Designing a helical minibinder against a bacterial heme-binding protein

This site on a bacterial heme-binding protein posed a mixed chemical problem. Much of it was loop, with exposed backbone groups available for hydrogen bonding, while arginines, an aspartate and small hydrophobic patches each called for a different partner. No experiments were used, so all structures and binding effects here are computational predictions.

Target: MNLHTTFRTPLLALASIGVLAFAPEVGEAQLTMAQAQTAVDAAEAEAKANDWNLTILVADADGVPVYMRRMDGAPARTTDIASRKVHVVITTGGTSGAYGQALAAGTVDSIPGGIHYEGGLPILMNGELIGAMSASGARGSEDAQAVMAGLAAIGATGGN

Starting binder: MEQLEIDLEYAEHLISVAREAAENGASPETVKELRADVRDNARDVVEEYPGAPEVEFLKKYIR

Folding the sequences together gives this model.
Amino acid sequence: MNLHTTFRTPLLALASIGVLAFAPEVGEAQLTMAQAQTAVDAAEAEAKANDWNLTILVADADGVPVYMRRMDGAPARTTDIASRKVHVVITTGGTSGAYGQALAAGTVDSIPGGIHYEGGLPILMNGELIGAMSASGARGSEDAQAVMAGLAAIGATGGN
Amino acid sequence: MEQLEIDLEYAEHLISVAREAAENGASPETVKELRADVRDNARDVVEEYPGAPEVEFLKKYIR
Repeated sequence: MNLHTTFRTPLLALASIGVLAFAPEVGEAQLTMAQAQTAVDAAEAEAKANDWNLTILVADADGVPVYMRRMDGAPARTTDIASRKVHVVITTGGTSGAYGQALAAGTVDSIPGGIHYEGGLPILMNGELIGAMSASGARGSEDAQAVMAGLAAIGATGGN
Repeated sequence: MEQLEIDLEYAEHLISVAREAAENGASPETVKELRADVRDNARDVVEEYPGAPEVEFLKKYIR
């Protein structure tokens, strides 16, 4: 007696499920370590071209540090200053320099734990805030110049 | 090397911001925080450059 049907025909080739697993992620505008390193390399190159010794920090959209570089000759306190400039940028969505001007004008309150001084810029990619970048160790405008060079190297802008 | 000049410019900036914010009617809490920043930075700069005559004016803010 032959049992001839057993098969098997597992029809459900769920290959479409595998396709759904590859669906693109919506709103994925996350700062990567590779972007952070590229931005910091370019900011350091700008600093070296001008004989500045900077601490350069890149943080994500939550203000969490992704990558920090302290150049030889940058004082240790510049690490804390760079971090506190990022805090102002992430809290306000604007530059730490612009907030410092508003603070001096008496139109806003200080941000606790912030440094309200030029040198911190948002990282904007296609108009979206993906992080913040700061520098400290030169004059505020020079810190900002180095940061702008870093942002340009990754195709970002700093809200200008 | 102009690291001293850079540090003095930042110290003077903090002093100016605290003064201007107070003159422009910033909240007492904001003025207190800005004056604390002035004091803390002035202490750091004076300790970084002991004996430098350029930092002597900062000593009045360390209190």

Every change below was in the binder, and residues numbered above 63 belong to the target. The binder's first helix ran from the target's Pro75 and Arg139, past Tyr117, to Ala104. Its second helix faced Asp109, Ser110, Arg84 and Arg77. Each mutant was built on the baseline, the best design so far, and compared with it.

The first mutant, I6M, E33L, L34P and E48S, was predicted to be neutral. Met6 kept Ala138 but lost Arg139, Leu33 traded a Ser110 hydrogen bond for packing on Pro112, and Pro34 lay against Ser110 instead of Leu103. Ser48 replaced the Arg77 salt bridge with a hydrogen bond, so that bridge appeared dispensable.

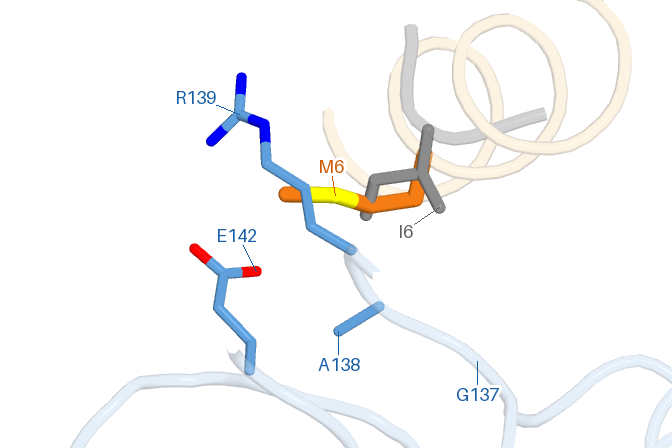
I6M near the target's Ala138 and Arg139, with the old side chain gray, the new one orange and target residues blue. Each close-up shows one of several predicted models, with close polar atoms joined by dashes; the text goes by what most predictions agree on, which may be fewer bonds.

I6D with H13W was expected to hurt. Trp13 added Gly100 to the histidine's Tyr117 contact, but Asp6 lost the packing on Arg139 and sat near the target's Glu142. Repulsion between those carboxylates may have contributed.

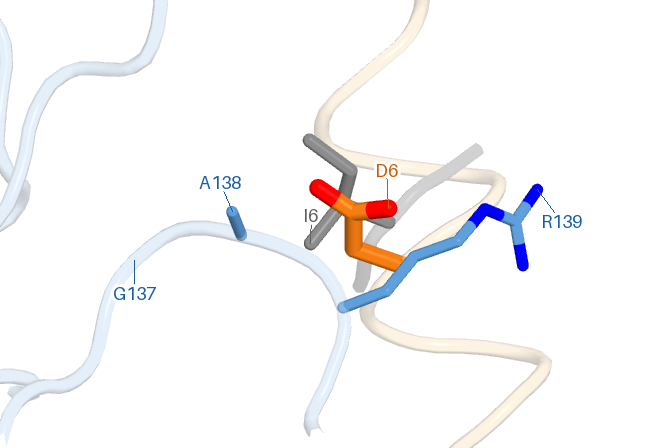
I6D beside the target's Gly137, Ala138 and Arg139.

Pairing I6D with H13I was predicted to be strongly deleterious, and no reliable binding arrangement emerged. Since Asp6 was shared with the previous mutant, isoleucine probably suited the spot beside Tyr117 less well than an aromatic ring.

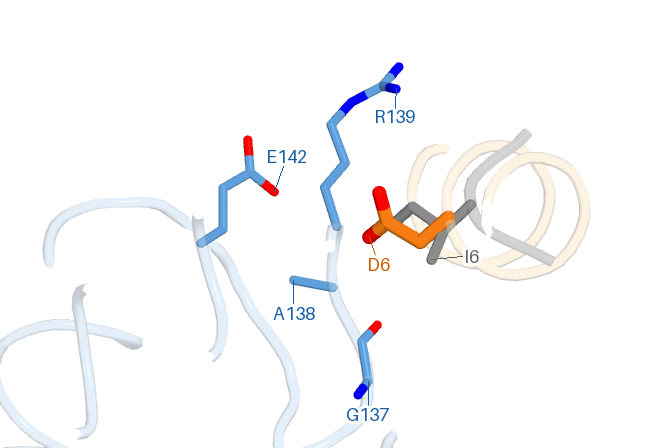
I6D with the target's Ala138, Arg139 and Glu142.

With N24I and E48Q, the modelled interface deteriorated sharply, leaving the binder's placement uncertain. Asn24, at the end of the first helix, had hydrogen-bonded to the backbone of Ala104, which an isoleucine side chain cannot do. Gln48 also removed a charge facing Arg77.

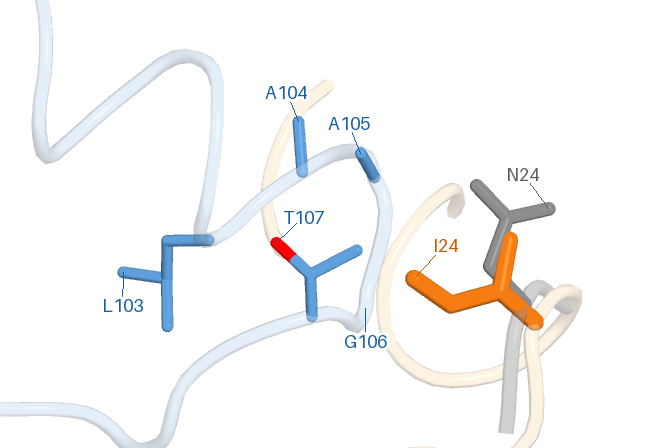
N24I, overlaid on the earlier pose, near the target's Ala104 and Ala105.

The combination Q3N, D7N, E9K and E33D was expected to be a much weaker binder. Asn3 lost the hydrogen bond to the Gly137 backbone, and Asp33 only grazed Ser110. Asn7 reduced the Arg77 salt bridge to a hydrogen bond, while Lys9 abandoned Arg139. Stripping acidic partners from these arginines was a plausible cause.

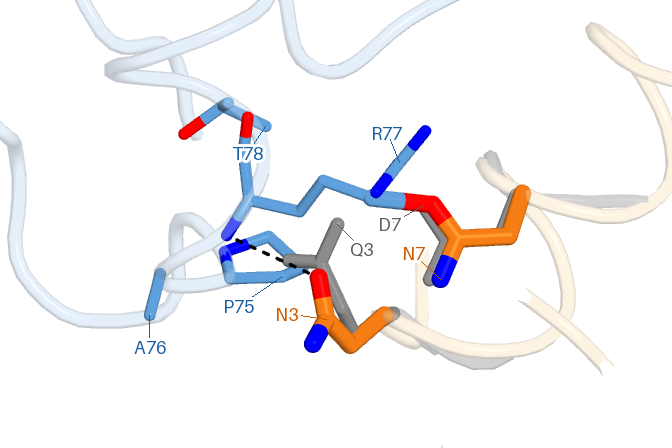
Q3N and D7N near the target's Pro75 and Arg77, with the old binder overlaid on the new pose.

E5N plus E20K was predicted to make little difference. Position 5 only brushed Arg139 either way, and Lys20 rested on Ala104 as glutamate had, suggesting that this contact did not depend on charge.

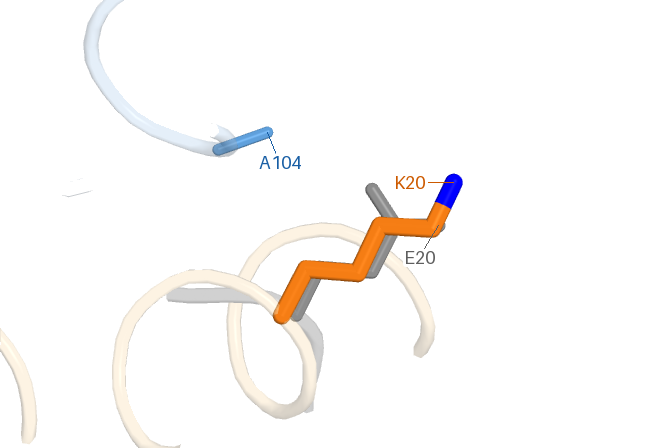
E20K beside the target's Ala104.

Together, E9Q, E20K, N24S and A36S were predicted to destabilize the complex. Gln9 offered Arg139 only a hydrogen bond in place of a salt bridge, Ser24 lost Ala104 and Ala105, and Lys20 slipped mostly off Ala104. Position 36 stayed clear of the target. As E20K had been tolerated, positions 9 and 24 were likelier explanations.

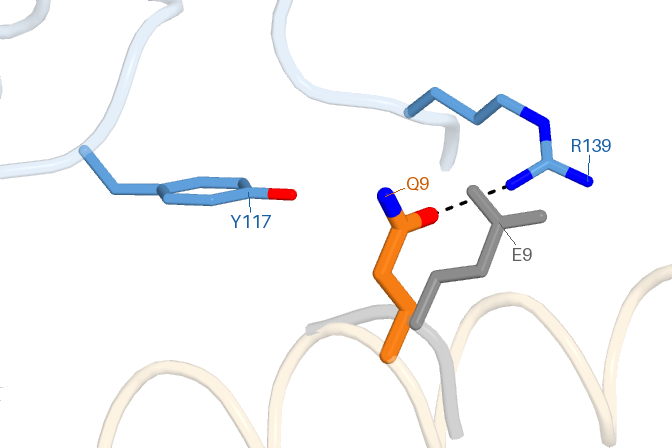
E9Q with the target's Tyr117 and Arg139.

Y10G with N24D was expected to hurt badly, and no dependable pose was found. Glycine removed the ring lying against Tyr117 and may have loosened the helix. Aspartate kept the shape of Asn24 but lacked its hydrogen-bond donor.

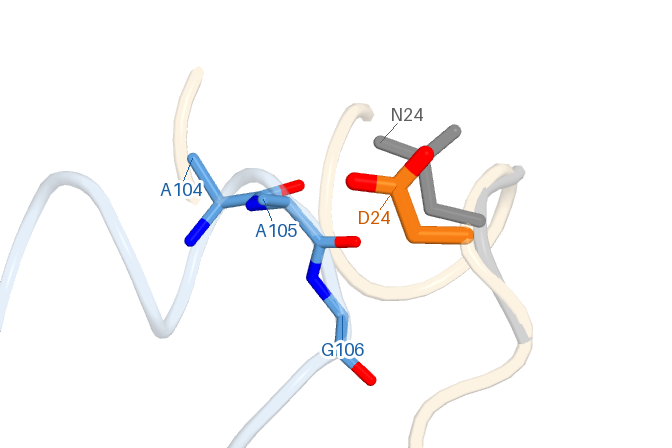
N24D, placed on the earlier pose, near the target's Ala104, Ala105 and Gly106.

For D7G, Y10D, E20D and E48Y, the prediction was severe destabilization. Asp10 hydrogen-bonded to Tyr117 and Asp20 still met Ala104. However, Gly7 scarcely reached Arg77 and Tyr48 merely leaned on it, leaving that arginine without its acidic partners.

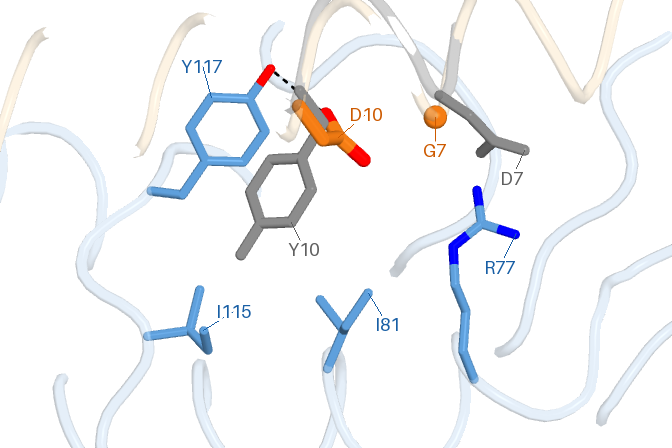
Y10D and D7G with the target's Arg77, Ile115 and Tyr117.

Y10E and E33D were predicted to be neutral. Asp33 preserved the hydrogen bond to Ser110, while Glu10 made little contact with Tyr117. The ring at position 10 therefore seemed nonessential.

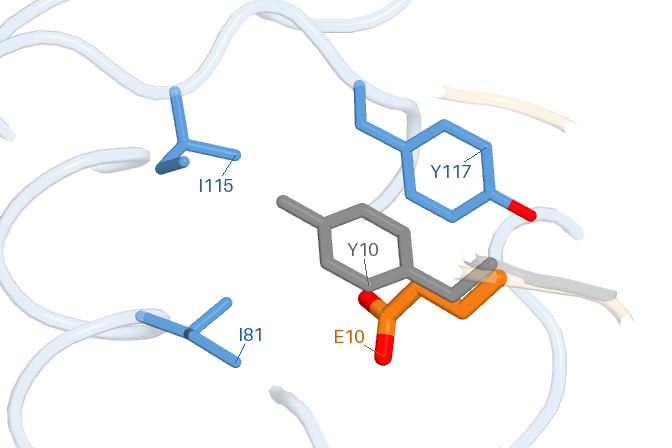
Y10E near the target's Ile81, Ile115 and Tyr117.

The modelled interface improved with E33Y and D37E, both on the second helix. Where glutamate had hydrogen-bonded to Ser110, Tyr33 packed against Ser110, Pro112 and His116 and hydrogen-bonded to Arg84 and the backbone of Gly113 and Gly114. A ring with a polar tip plausibly suited this loop. Glu37 kept the Arg84 salt bridge, and the pair entered the baseline.

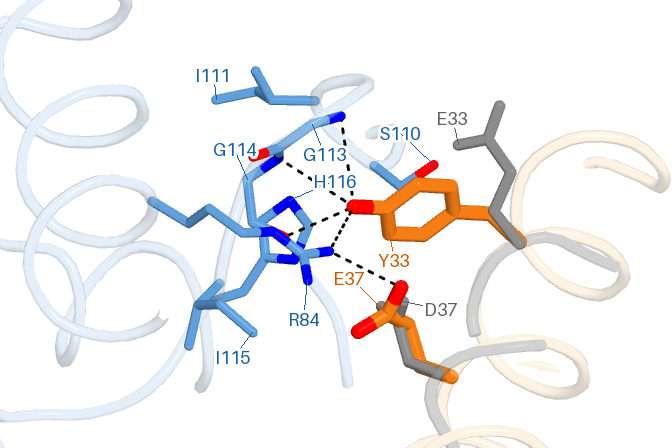
E33Y and D37E with the target's Arg84, Ser110, Gly113, Gly114 and His116.

I6A with V17L was expected neither to help nor to hurt. Even alanine reached Ala138 and Arg139, so position 6 apparently needed little bulk. Leu17 added Leu103 to its Ala104 contact, but the backbone hydrogen bond from Ala21 to Ala104 disappeared.

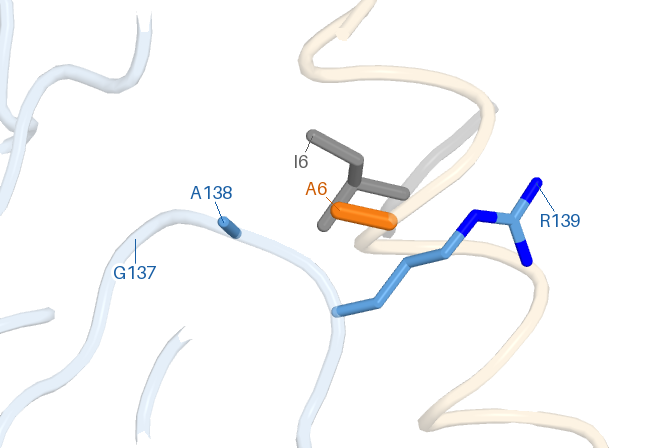
I6A beside the target's Ala138 and Arg139.

The Q3R and D7N mutant was expected to be a far weaker binder. Arg3 lay on Pro75 as glutamine had, while Asn7 again exchanged the Arg77 salt bridge for a hydrogen bond. Removing an acid while adding a positive charge near that arginine may have been costly.

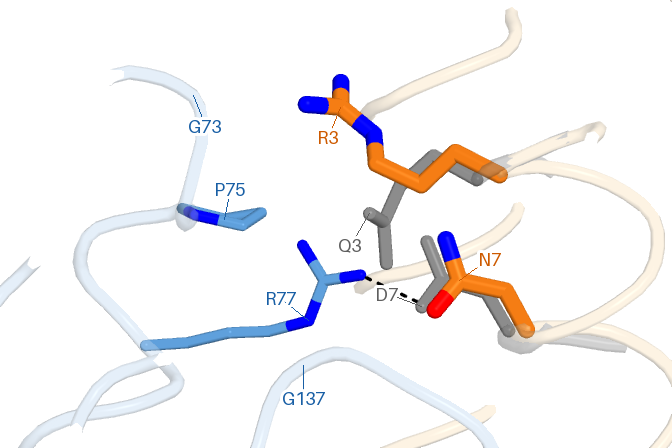
Q3R and D7N near the target's Pro75 and Arg77.

E2K, E20Q, A21G and E48F were predicted to stabilize the complex. Lys2 gave up a marginal Arg139 contact, Gln20 stayed on Ala104, and Gly21 kept the backbone hydrogen bond to it. Phe48 replaced a salt bridge with packing on Arg77, a common pairing for aromatic rings. Elsewhere, binder Tyr10 gained Ile115, His13 bonded to the His116 backbone and Val17 reached Leu103, although contacts with Asp109 and Ser110 thinned. No single change could be credited, and all four were carried forward.

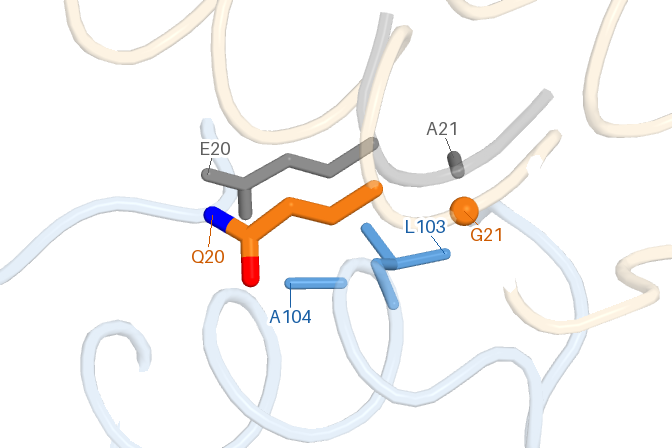
A21G and E20Q beside the target's Leu103 and Ala104.

Next came Q20K, N24S, Y33K and F48E, predicted to be highly deleterious. Lys20 and Ser24 preserved their predecessors' contacts, but Glu48 failed to engage Arg77. Lys33 formed a salt bridge with Asp109 while giving up Ser110, Pro112 and Gly113, which may have been a poor trade.

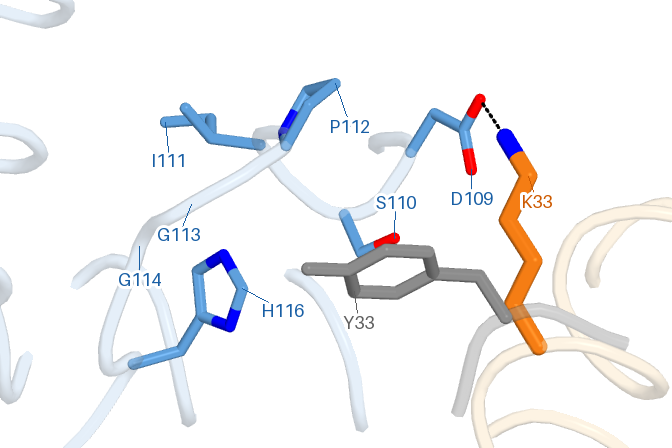
Y33K with the target's Asp109, Ser110, Pro112 and Gly113.

With I6V, N24S, Y33K and F48E, the modelled interface deteriorated greatly. Val6 held Ala138 and Glu48 did bridge to Arg77, but Ser24 drifted from Ala104 and Ala105, and Lys33 hardly met Ser110. The three changes shared with the previous mutant were suspect but could not be separated.

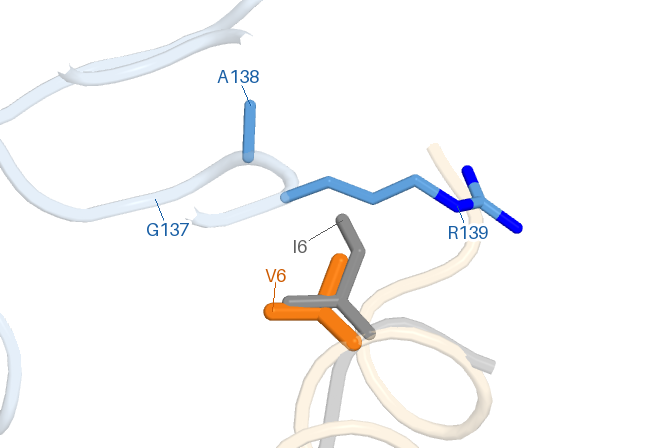
I6V beside the target's Gly137, Ala138 and Arg139.

E9Q, G21D, N24E and T30S were expected to hurt severely, and gave no trustworthy pose. Gln9 removed the charge paired with Arg139, and Ser30 trimmed a side chain that had rested on Asp109. Acids at 21 and 24 probably fitted poorly against the backbone carbonyl of Ala104.

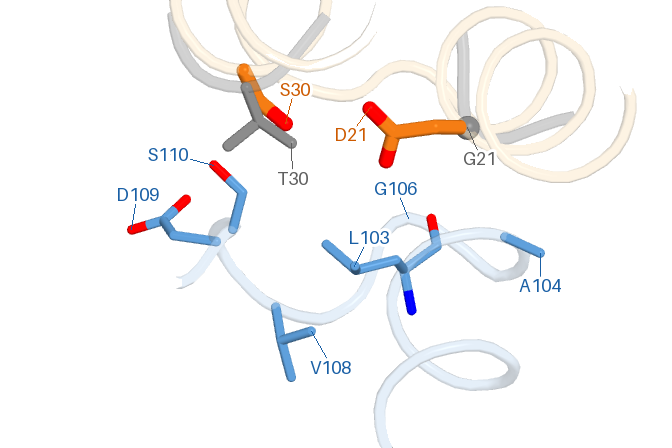
T30S and G21D, superposed on the earlier pose, near the target's Ala104, Asp109 and Ser110.

A large destabilization was predicted for E9I, V17F, N24Q and Y33I, with the binding mode unresolved. The isoleucines could not reproduce the Arg139 salt bridge or the Gly113 hydrogen bond. Phe17 and Gln24 may also have been too large for their places around Ala104.

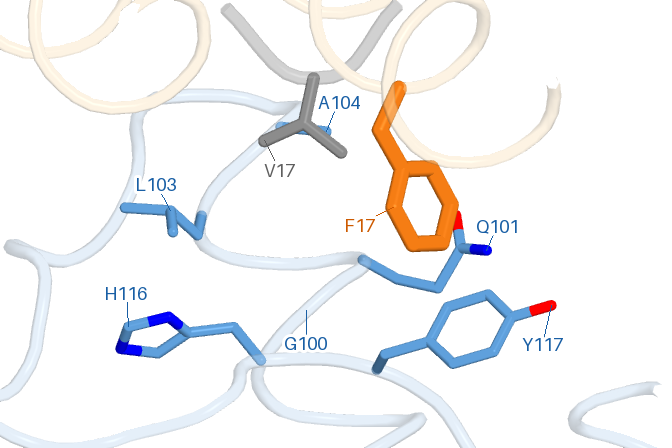
V17F with the target's Leu103, Ala104 and Tyr117.

Q3R with Y33Q was expected to be a stronger binder, and became the baseline. Arg3 kept Pro75 and hydrogen-bonded to the Gly137 backbone, despite lying near the like-charged Arg77. Gln33 gave up Pro112 and Gly113 but hydrogen-bonded to Ser110, whose backbone also regained a bond with binder Thr30. Here Q3R came with Asp7 intact, which pointed toward D7N as the earlier liability, though the backgrounds differed.

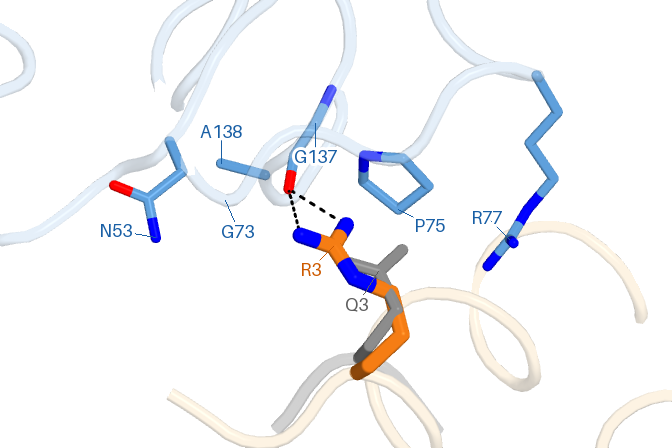
Q3R near the target's Pro75, Arg77 and Gly137.

That mutant was the best overall, with a confidently modelled interface, and was expected to be a much stronger binder than the start. It carried E2K, Q3R, E20Q, A21G, E33Q, D37E and E48F.

Final binder: MKRLEIDLEYAEHLISVARQGAENGASPETVKQLRAEVRDNARDVVEFYPGAPEVEFLKKYIR

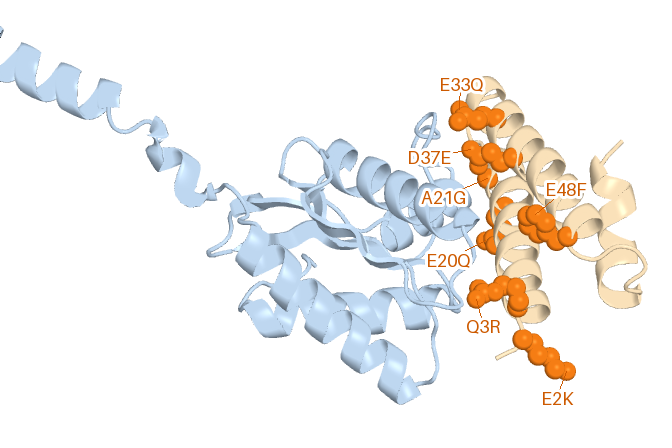
The final complex, with the target pale blue, the binder pale orange and side chains differing from the start as orange spheres.

Overall, the predictions favored acids at binder positions 7 and 9, facing the target's Arg77 and Arg139, and asparagine at 24, bonding to the Ala104 backbone. Every mutant replacing one of these fared worse, though always alongside other changes. Between those anchors, the models favored a modest hydrophobic residue at 6, histidine at 13 against Tyr117, valine or leucine at 17, and glycine or alanine at 21. Positions 10 and 20 were more forgiving.

The improved designs also offered Thr30 to Asp109, tyrosine or glutamine at 33 to the Ser110 loop, Phe48 to Arg77 and, in the best, Arg3 to the Gly137 backbone. The predictions argued against neutralizing the acids at 7 and 9 and, more tentatively, against aspartate at 6 near Glu142, charge or extra bulk close to the Ala104 backbone, and lysine at 33.